Designing an antibody Fv against a tail tube GTA-gp10-like protein

The target is the tail tube GTA-gp10-like protein from Rhizobium sp. BK313: MTKKIDELTDRVRDIDARCSVQELLIAQLLARVGIVTGDPHLFVNGVMQLVGNDLKDAAALVTNKEDAQRAAYALESFASFATMMQQALEVVPKN

The starting Fv, numbered sequentially along each chain, is: VH: QVKLQQSGAEFVKAGASVKLSCKTSGYTFNLQIMHWVKQSPGQGLEWIGEIYPSLGVANYNQKFKGKATLTVDKSSSTAYMHLNSLTSEDSAVYYCTSGLLPPASWGQGTTVTVSS VL: DIELTQSPLSLPVSLGDQASISCTSSQSLLKVFGEISLHWYLQKPGQSPKLLIYTVSNRASGVPDRFSGSGSGTDFTLKISRVEAADLGIYFCSQESLGSTTFGGGTKLEIK

The predicted pose of the binder on its target:
Amino acid sequence: MTKKIDELTDRVRDIDARCSVQELLIAQLLARVGIVTGDPHLFVNGVMQLVGNDLKDAAALVTNKEDAQRAAYALESFASFATMMQQALEVVPKN
Amino acid sequence: QVKLQQSGAEFVKAGASVKLSCKTSGYTFNLQIMHWVKQSPGQGLEWIGEIYPSLGVANYNQKFKGKATLTVDKSSSTAYMHLNSLTSEDSAVYYCTSGLLPPASWGQGTTVTVSS
Amino acid sequence: DIELTQSPLSLPVSLGDQASISCTSSQSLLKVFGEISLHWYLQKPGQSPKLLIYTVSNRASGVPDRFSGSGSGTDFTLKISRVEAADLGIYFCSQESLGSTTFGGGTKLEIK
Repeated sequence: MTKKIDELTDRVRDIDARCSVQELLIAQLLARVGIVTGDPHLFVNGVMQLVGNDLKDAAALVTNKEDAQRAAYALESFASFATMMQQALEVVPKN
Repeated sequence: QVKLQQSGAEFVKAGASVKLSCKTSGYTFNLQIMHWVKQSPGQGLEWIGEIYPSLGVANYNQKFKGKATLTVDKSSSTAYMHLNSLTSEDSAVYYCTSGLLPPASWGQGTTVTVSS
Repeated sequence: DIELTQSPLSLPVSLGDQASISCTSSQSLLKVFGEISLHWYLQKPGQSPKLLIYTVSNRASGVPDRFSGSGSGTDFTLKISRVEAADLGIYFCSQESLGSTTFGGGTKLEIK
């Protein structure tokens, strides 16, 4: 029992680390590509709006309770990331 | 706006250690790179190192390896810097600063005064 | 091991003057997606540094348009078209490359 809990804990830590690396890479790419476009706010907000609308549309089509809960977690996670990106770009003037 | 609140001034004897803190107010902690910077009296800015809060991985200026240790507590959105074996040369103002690309938000600074 | 050299170390001015501050890198700065991670900060007396210019020439939010940055390769310049009292302090350039950050030695902008 203790070994199984330790194994699950290690897998959760591994998944958390993978997600953290991907989130950091995505944030860096969005910011750097945004700077190259000449309007970082427009670029980043456009990507967020596109993905956010797709997630909302997909969530509206879900018909079972388990998938609805996964969709809700995904929307919450996306909204959190979008908020963090907007705060990180506050140094950039809006055009 | 992201705000960085640093711990209060430290007055310590040579040979002691000190642990400075930098608390962020905002949701961006995990996407930031946290930097620590030293400013000696009448001197410029020296980069000590950086830490990726989401991973807890630190990278140091070679000059400060063995002197400084960077850590984070994700649950409190707080970064820490531990300075060991203090000498009078460690007397300075220490800043934390963060940003996604450039360091854009700066703490107010923590003054460390090391006495003989 | 990239070094940034600022010139001059002290720049006395009268209010309303134009000011020009130089930052020279010991090596060509690295580019990512066509950008150079060269930034400018102002530290007013008793305050923390504040970001003015990021990636050579982009003004940070709230920075007046009398501040402009330019340069390429190893040579970078910060210009202030009309110095105001609020602009006095120490200016630092900085760069980020290969897992390290470097600051220039600073240029003090002060009244004659």

All structures and changes in binding described here are computed, and none is measured.

How does predicted affinity change with VH Y27R, VH T28A and VL S100T? It rises, and this variant becomes the template. In CDR-H1, R27 gives up the tyrosine's packing on target T83 and Q87 but keeps the backbone hydrogen bond to Q87. A28 still touches target M84 and Q87 and adds its own backbone bond to Q87, perhaps because a smaller side chain lets the loop settle closer. VL position 100, in CDR-L3, has no lasting contact either way. No single mutation can take the credit.

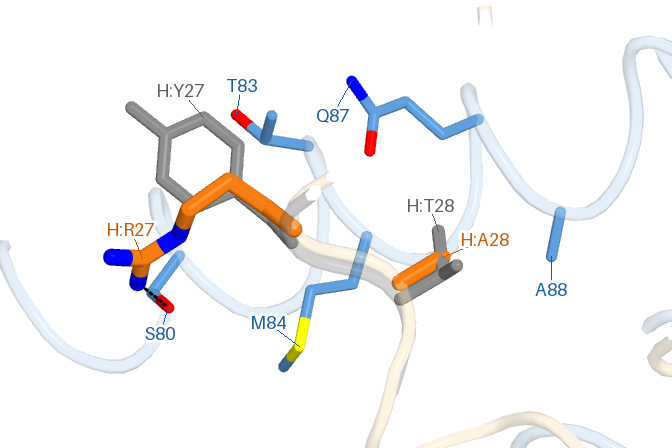
VH Y27R and T28A near target T83, M84 and Q87, with old side chains gray, new ones orange and target residues blue. Only one of the repeated predictions is pictured each time, with dashes for its possible hydrogen bonds; some don't hold up in repeat predictions, and the text doesn't count them.

What does VH Q32M do to the template's predicted affinity? It raises it, and the mutation is carried forward. The CDR-H1 glutamine only grazes target A88, whereas methionine rests against it. A flexible, nonpolar side chain probably suits alanine's methyl group better than an amide does. Elsewhere, VH K74 regains a salt bridge to target D16 that was lost in round 1.

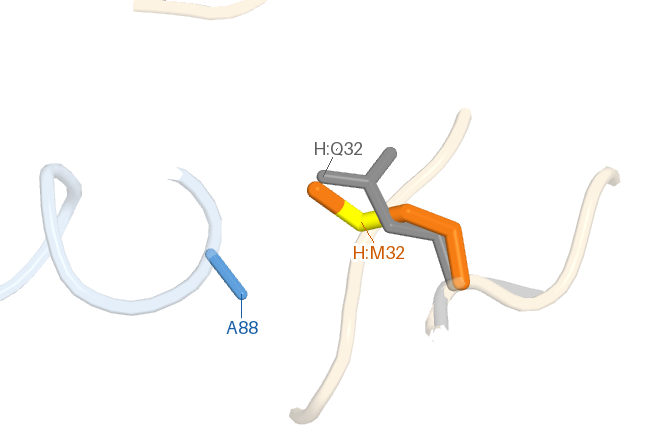
VH Q32M beside target A88.

Are VH R27Y, VH L31F and VL E35F together predicted to be favourable or unfavourable for binding? Strongly unfavourable, so the template stays. Y27 touches target T83 but loses the hydrogen bonds that R27 now makes to S80 and Q87. In CDR-H1, L31 lies against target E23, A27, F81, M84 and M85, and phenylalanine keeps all but E23. In CDR-L1, F35 extends the glutamate's contact with target I35 to R32 and V36. Yet VH L55 and VL Y54 lose contacts, suggesting that the added bulk disturbs the fit.

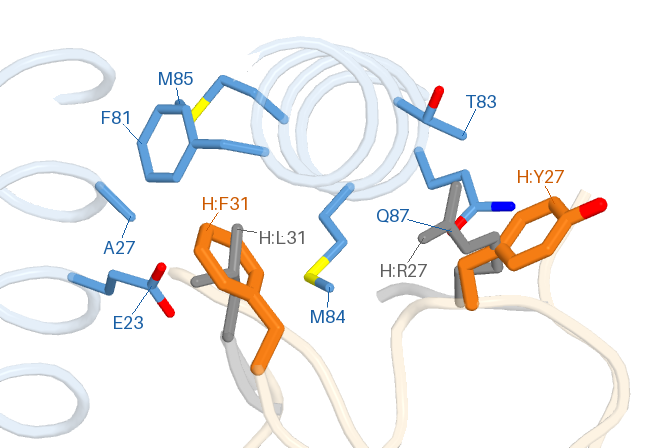
VH L31F and R27Y near target E23, F81, T83, M84 and Q87.

Does predicted binding rise after VH L31S, L55A and A104S? No, it falls steeply, and the variant is dropped. S31 merely brushes target E23 and L24. In CDR-H2, A55 gives up the leucine's hold on target A17, S20, V21 and L24, while in CDR-H3, S104 keeps the contact with target V91. Shrinking both leucines probably leaves greasy helix surface uncovered.

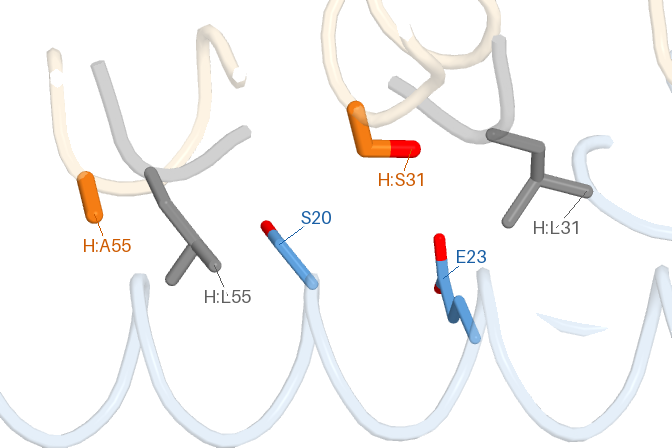
VH L31S and L55A near target S20 and E23, with the old binder laid onto the new pose.

Relative to the template, is the VH R27Y, A28F, L31A variant predicted to bind more tightly or more loosely? More loosely, so it is set aside. Y27 and F28 both lose their backbone bonds to target Q87, and F28 finds no stable contact at all. A31 reaches only target L24 and M84. VH N30 gains a hydrogen bond to target E23, but this apparently cannot make up for the loop's lost grip.

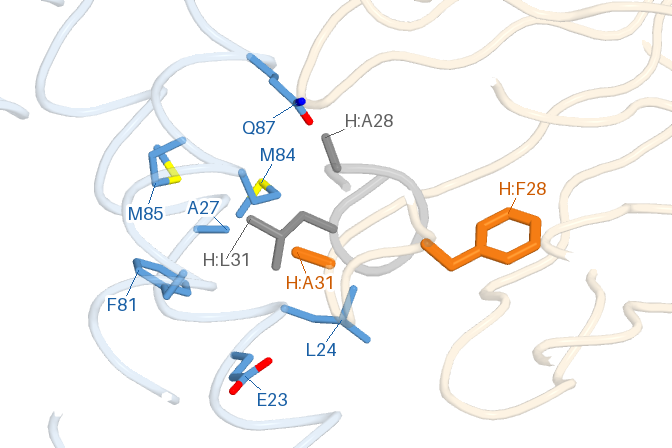
VH L31A and A28F near target L24, M84 and Q87.

What change in predicted affinity follows VH R27Y, A28S and L31F? It falls, and the template stands. This time F31 touches the same target residues as leucine. However, Y27 only skims target Q87, and S28 keeps M84 but loses Q87. The missing backbone bonds to Q87 are a plausible cause.

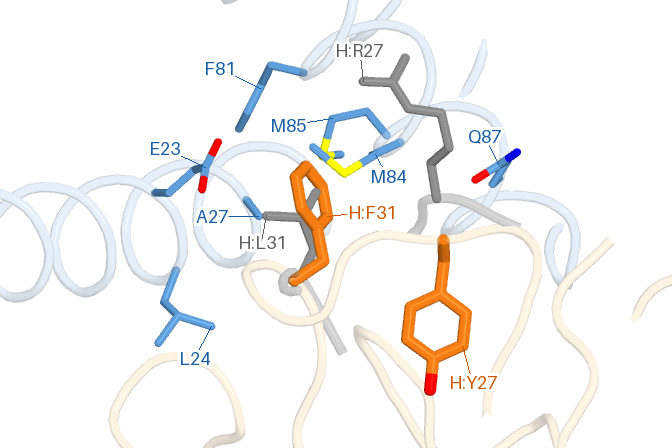
VH L31F and R27Y near target E23, F81, M84 and Q87.

What do VH R27Y, VH S54D and VL S61K do to predicted affinity? They lower it and are not kept. Y27 trades the arginine's hydrogen bonds for contact with target M84. In CDR-H2, D54 hydrogen-bonds to target S20, which serine hardly reaches, but brings a negative charge near target E23, where repulsion is likely. In CDR-L2, K61 preserves the serine's contacts with target V91 and P93, including a bond between backbones that needs no particular side chain.

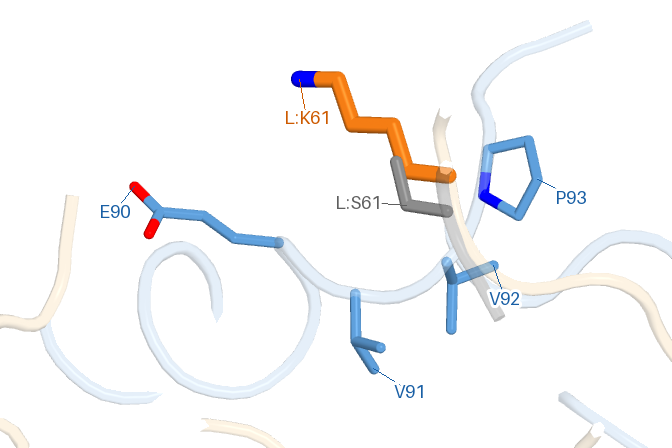
VL S61K beside target E90, V91, V92 and P93.

Is the combination of VH Y52R, VH L100M and VL F33D favourable for predicted binding? It is markedly unfavourable and is discarded. Y52 in CDR-H2 covers target L24, and F33 in CDR-L1 covers target L29 and V33. Their charged replacements, poor partners for such nonpolar residues, lose those contacts. In CDR-H3, M100 keeps target A27, M85, A88 and the backbone bond to Q28, and reaches L89, but no longer packs against Q28 or A31. The lost aromatic rings are likely contributors.

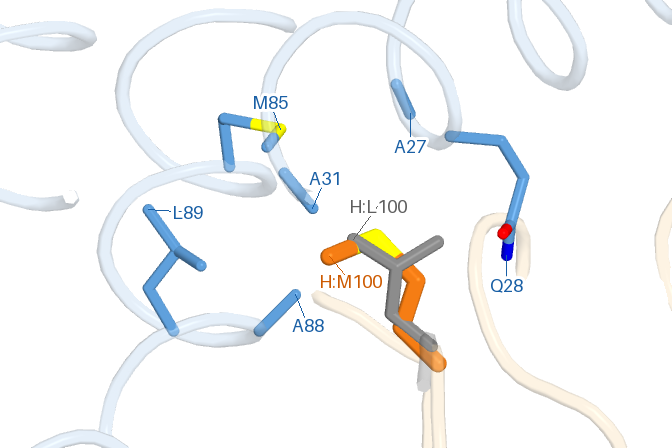
VH L100M among target A27, Q28, A31, M85, A88 and L89.

Does predicted binding rise with VH R27Y, VH N30R and VL S37D? No, it stays about flat, and the template is unchanged. N30 in CDR-H1 and S37 in CDR-L1 make only glancing contact. R30 now forms a salt bridge with target E23 and lies on M84, and D37 pairs with target R32. Y27 loses the bond to target S80 but rests on T83 and M84 and keeps the backbone bond to Q87, so tyrosine can be accommodated here.

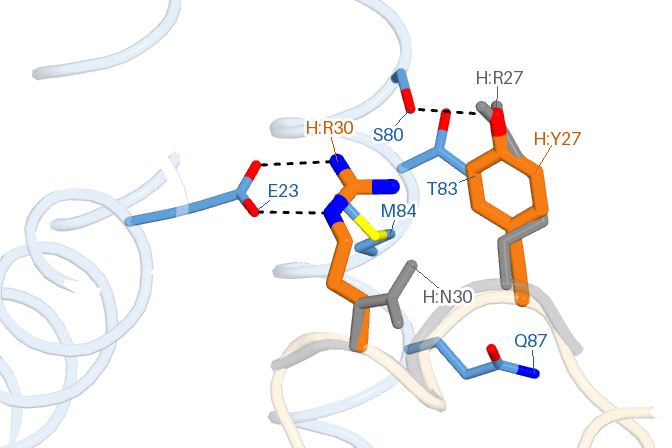
VH R27Y and N30R near target E23, T83, M84 and Q87.

Is VH N30R alone predicted to give a tighter or a looser binder than the template? Neither, and it is not adopted. Arginine again bridges to target E23 and touches M84. The cost of pulling both charges away from water may cancel what their pairing gains.

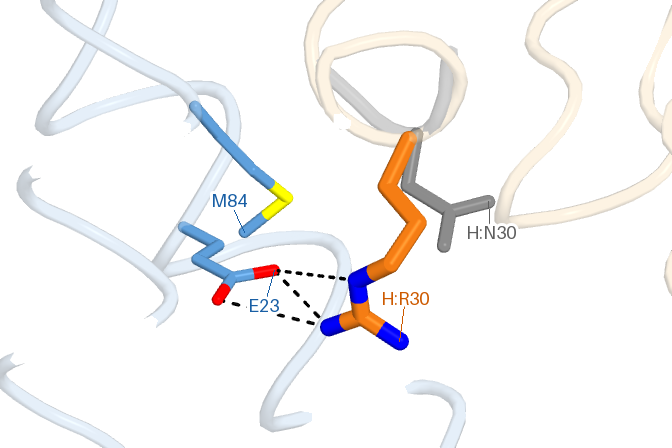
VH N30R beside target E23 and M84.

How does predicted affinity respond to VH R27Y, A28G and M32Y? It falls, and the template remains. Y27 lies along target T83, M84 and Q87, but G28 loses the alanine's packing and its backbone bond to Q87. Y32 stays on target A88 and adds hydrogen bonds to the backbone of M84 and A88, while neighbouring VH L31 loses target M85. Glycine may loosen the loop, or the larger tyrosine may crowd it.

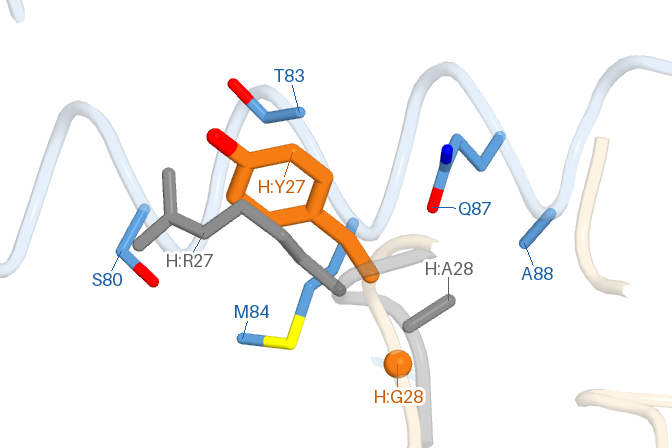
VH R27Y and A28G near target T83, M84, Q87 and A88.

What does VL S37D alone do to predicted affinity? Nothing meaningful, so the template stays. Aspartate turns a faint contact with target R32 into a salt bridge, while VL S61 stops packing on target V91. As with VH N30R, a new charge pair is not enough by itself.

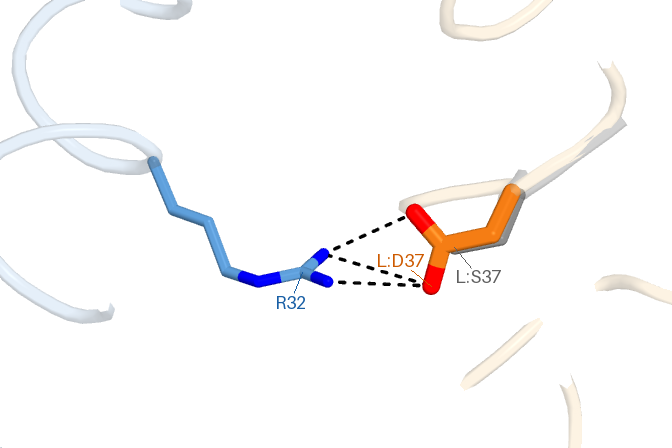
VL S37D beside target R32.

Do VH S54D, VH L55V and VL R59I favour predicted binding? They are unfavourable and are dropped. D54 reaches target S20 but again sits near the like charge of E23. The shorter V55 keeps target S20 and loses A17, V21 and L24. VL position 59, in CDR-L2, scarcely meets target P93 in either form. Repulsion and lost nonpolar contact could both contribute.

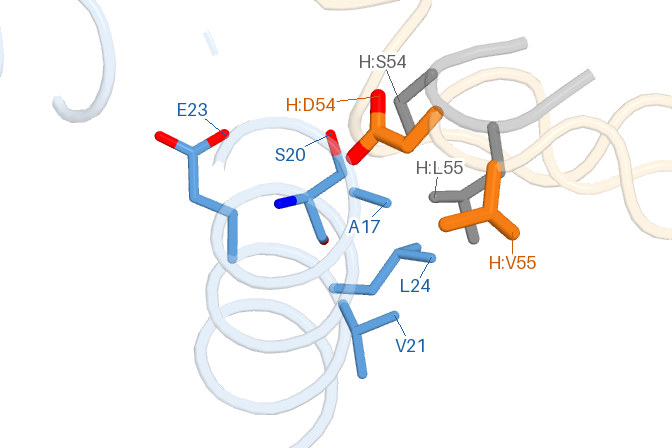
VH L55V and S54D near target A17, S20, V21, E23 and L24.

Does predicted binding rise after VH L31E? No, it falls sharply, and leucine stays. Glutamate keeps target M84, loses A27, F81 and M85, and places its charge close to target E23. VH A28, M32 and L55 lose contacts too. This lone mutation shows how much position 31 matters, probably because an acid both fails to cover the hydrophobic patch and repels its edge.

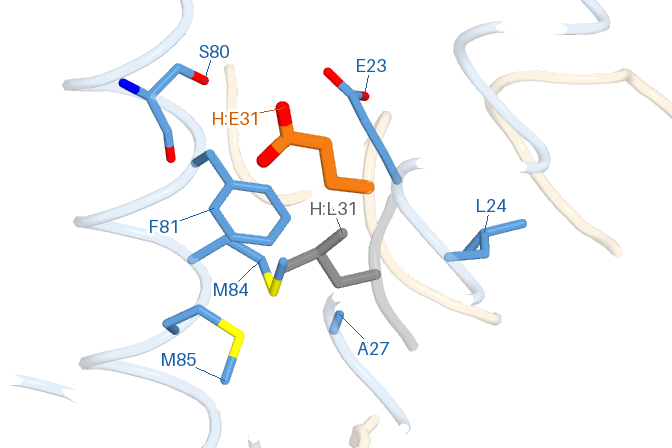
VH L31E near target E23, A27, F81, M84 and M85.

Is the VH L31W, L55A, L100P variant predicted to bind more tightly or more loosely than the template? Far more loosely, and it is discarded. The model cannot place this binder reliably, so contacts cannot explain the result. All three replaced leucines lie against target helices in the template, and proline may also distort CDR-H3.

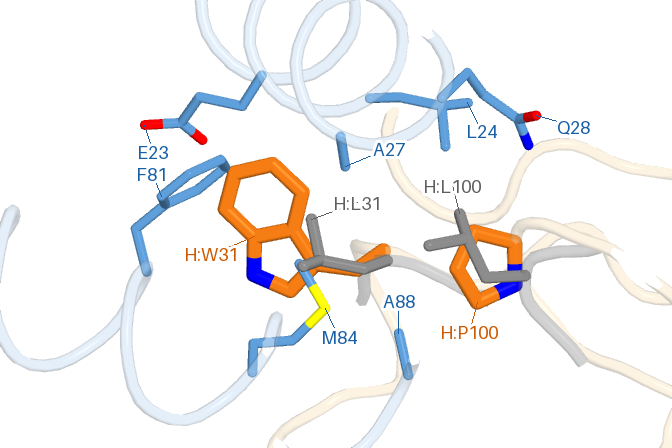
VH L31W and L100P with target E23, A27, Q28, F81, M84 and A88.

What happens to predicted affinity with VH N30R, VL E35V and VL S37D? It rises, and this variant becomes the template. R30 and D37 form their salt bridges with target E23 and R32. V35 keeps the glutamate's contact with target I35 and also packs against R32, to which VL V32 gains a backbone bond. Valine may suit this spot by adding nonpolar contact and removing an acid near D37. Since E35V is not tested alone, the gain belongs to the combination.

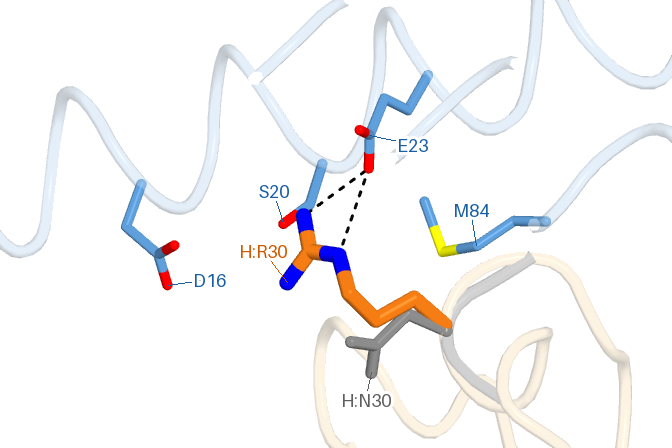
VH N30R near target D16, S20, E23 and M84.

What do VH L31W, L55F and L100K do to the new template's predicted affinity? They lower it and are not kept. W31 hydrogen-bonds to target E23 and reaches S80, but loses A27 and M85. F55 keeps the leucine's contacts and adds target A17. K100 only grazes target Q28, abandoning the backbone bond and the nonpolar patch of A27, A31, M85 and A88, which probably suits a charge poorly. VH R27 and A28 also lose their backbone bonds to target Q87.

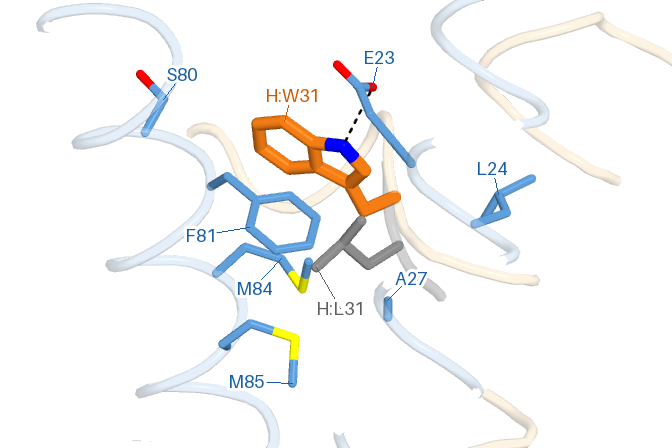
VH L31W near target E23, A27, S80, F81, M84 and M85.

The best design comes from round 16 and carries VH Y27R, T28A, N30R and Q32M with VL E35V, S37D and S100T. It has a confidently modelled interface and is predicted to bind far better than the starting Fv. Its sequence is: VH: QVKLQQSGAEFVKAGASVKLSCKTSGRAFRLMIMHWVKQSPGQGLEWIGEIYPSLGVANYNQKFKGKATLTVDKSSSTAYMHLNSLTSEDSAVYYCTSGLLPPASWGQGTTVTVSS VL: DIELTQSPLSLPVSLGDQASISCTSSQSLLKVFGVIDLHWYLQKPGQSPKLLIYTVSNRASGVPDRFSGSGSGTDFTLKISRVEAADLGIYFCSQESLGTTTFGGGTKLEIK

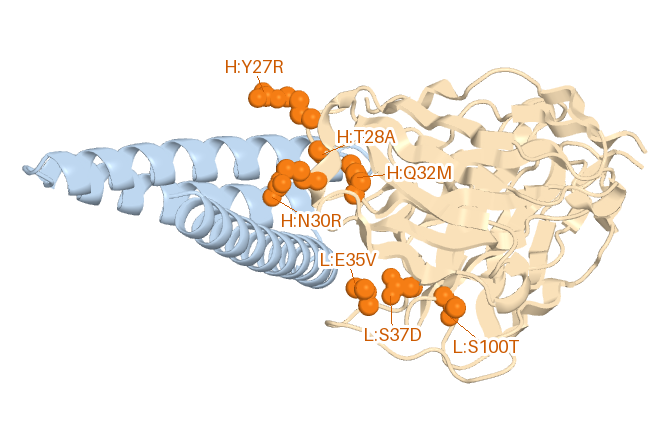
The whole final complex, with the target pale blue, the binder pale orange and side chains that differ from the start as orange spheres.

The predictions favour medium-sized hydrophobic side chains against this target's helices: leucine at VH 31 for target A27, F81, M84 and M85, leucine at VH 100 for target A27, A31, M85 and A88, leucine at VH 55 for target V21 and L24, and methionine at VH 32 for target A88. They favour keeping the aromatic VH Y52 and VL F33 over target L24 and L29, and the backbone bonds from VH R27 and a small VH A28 to target Q87. Only VH 31 and 32 among these are tested singly. VH R30 and VL D37, facing target E23 and R32, are each neutral alone but part of a gain when combined with VL V35. The predictions disfavour acids near target E23, charges on the nonpolar patches, and combinations that shrink or enlarge the three leucines.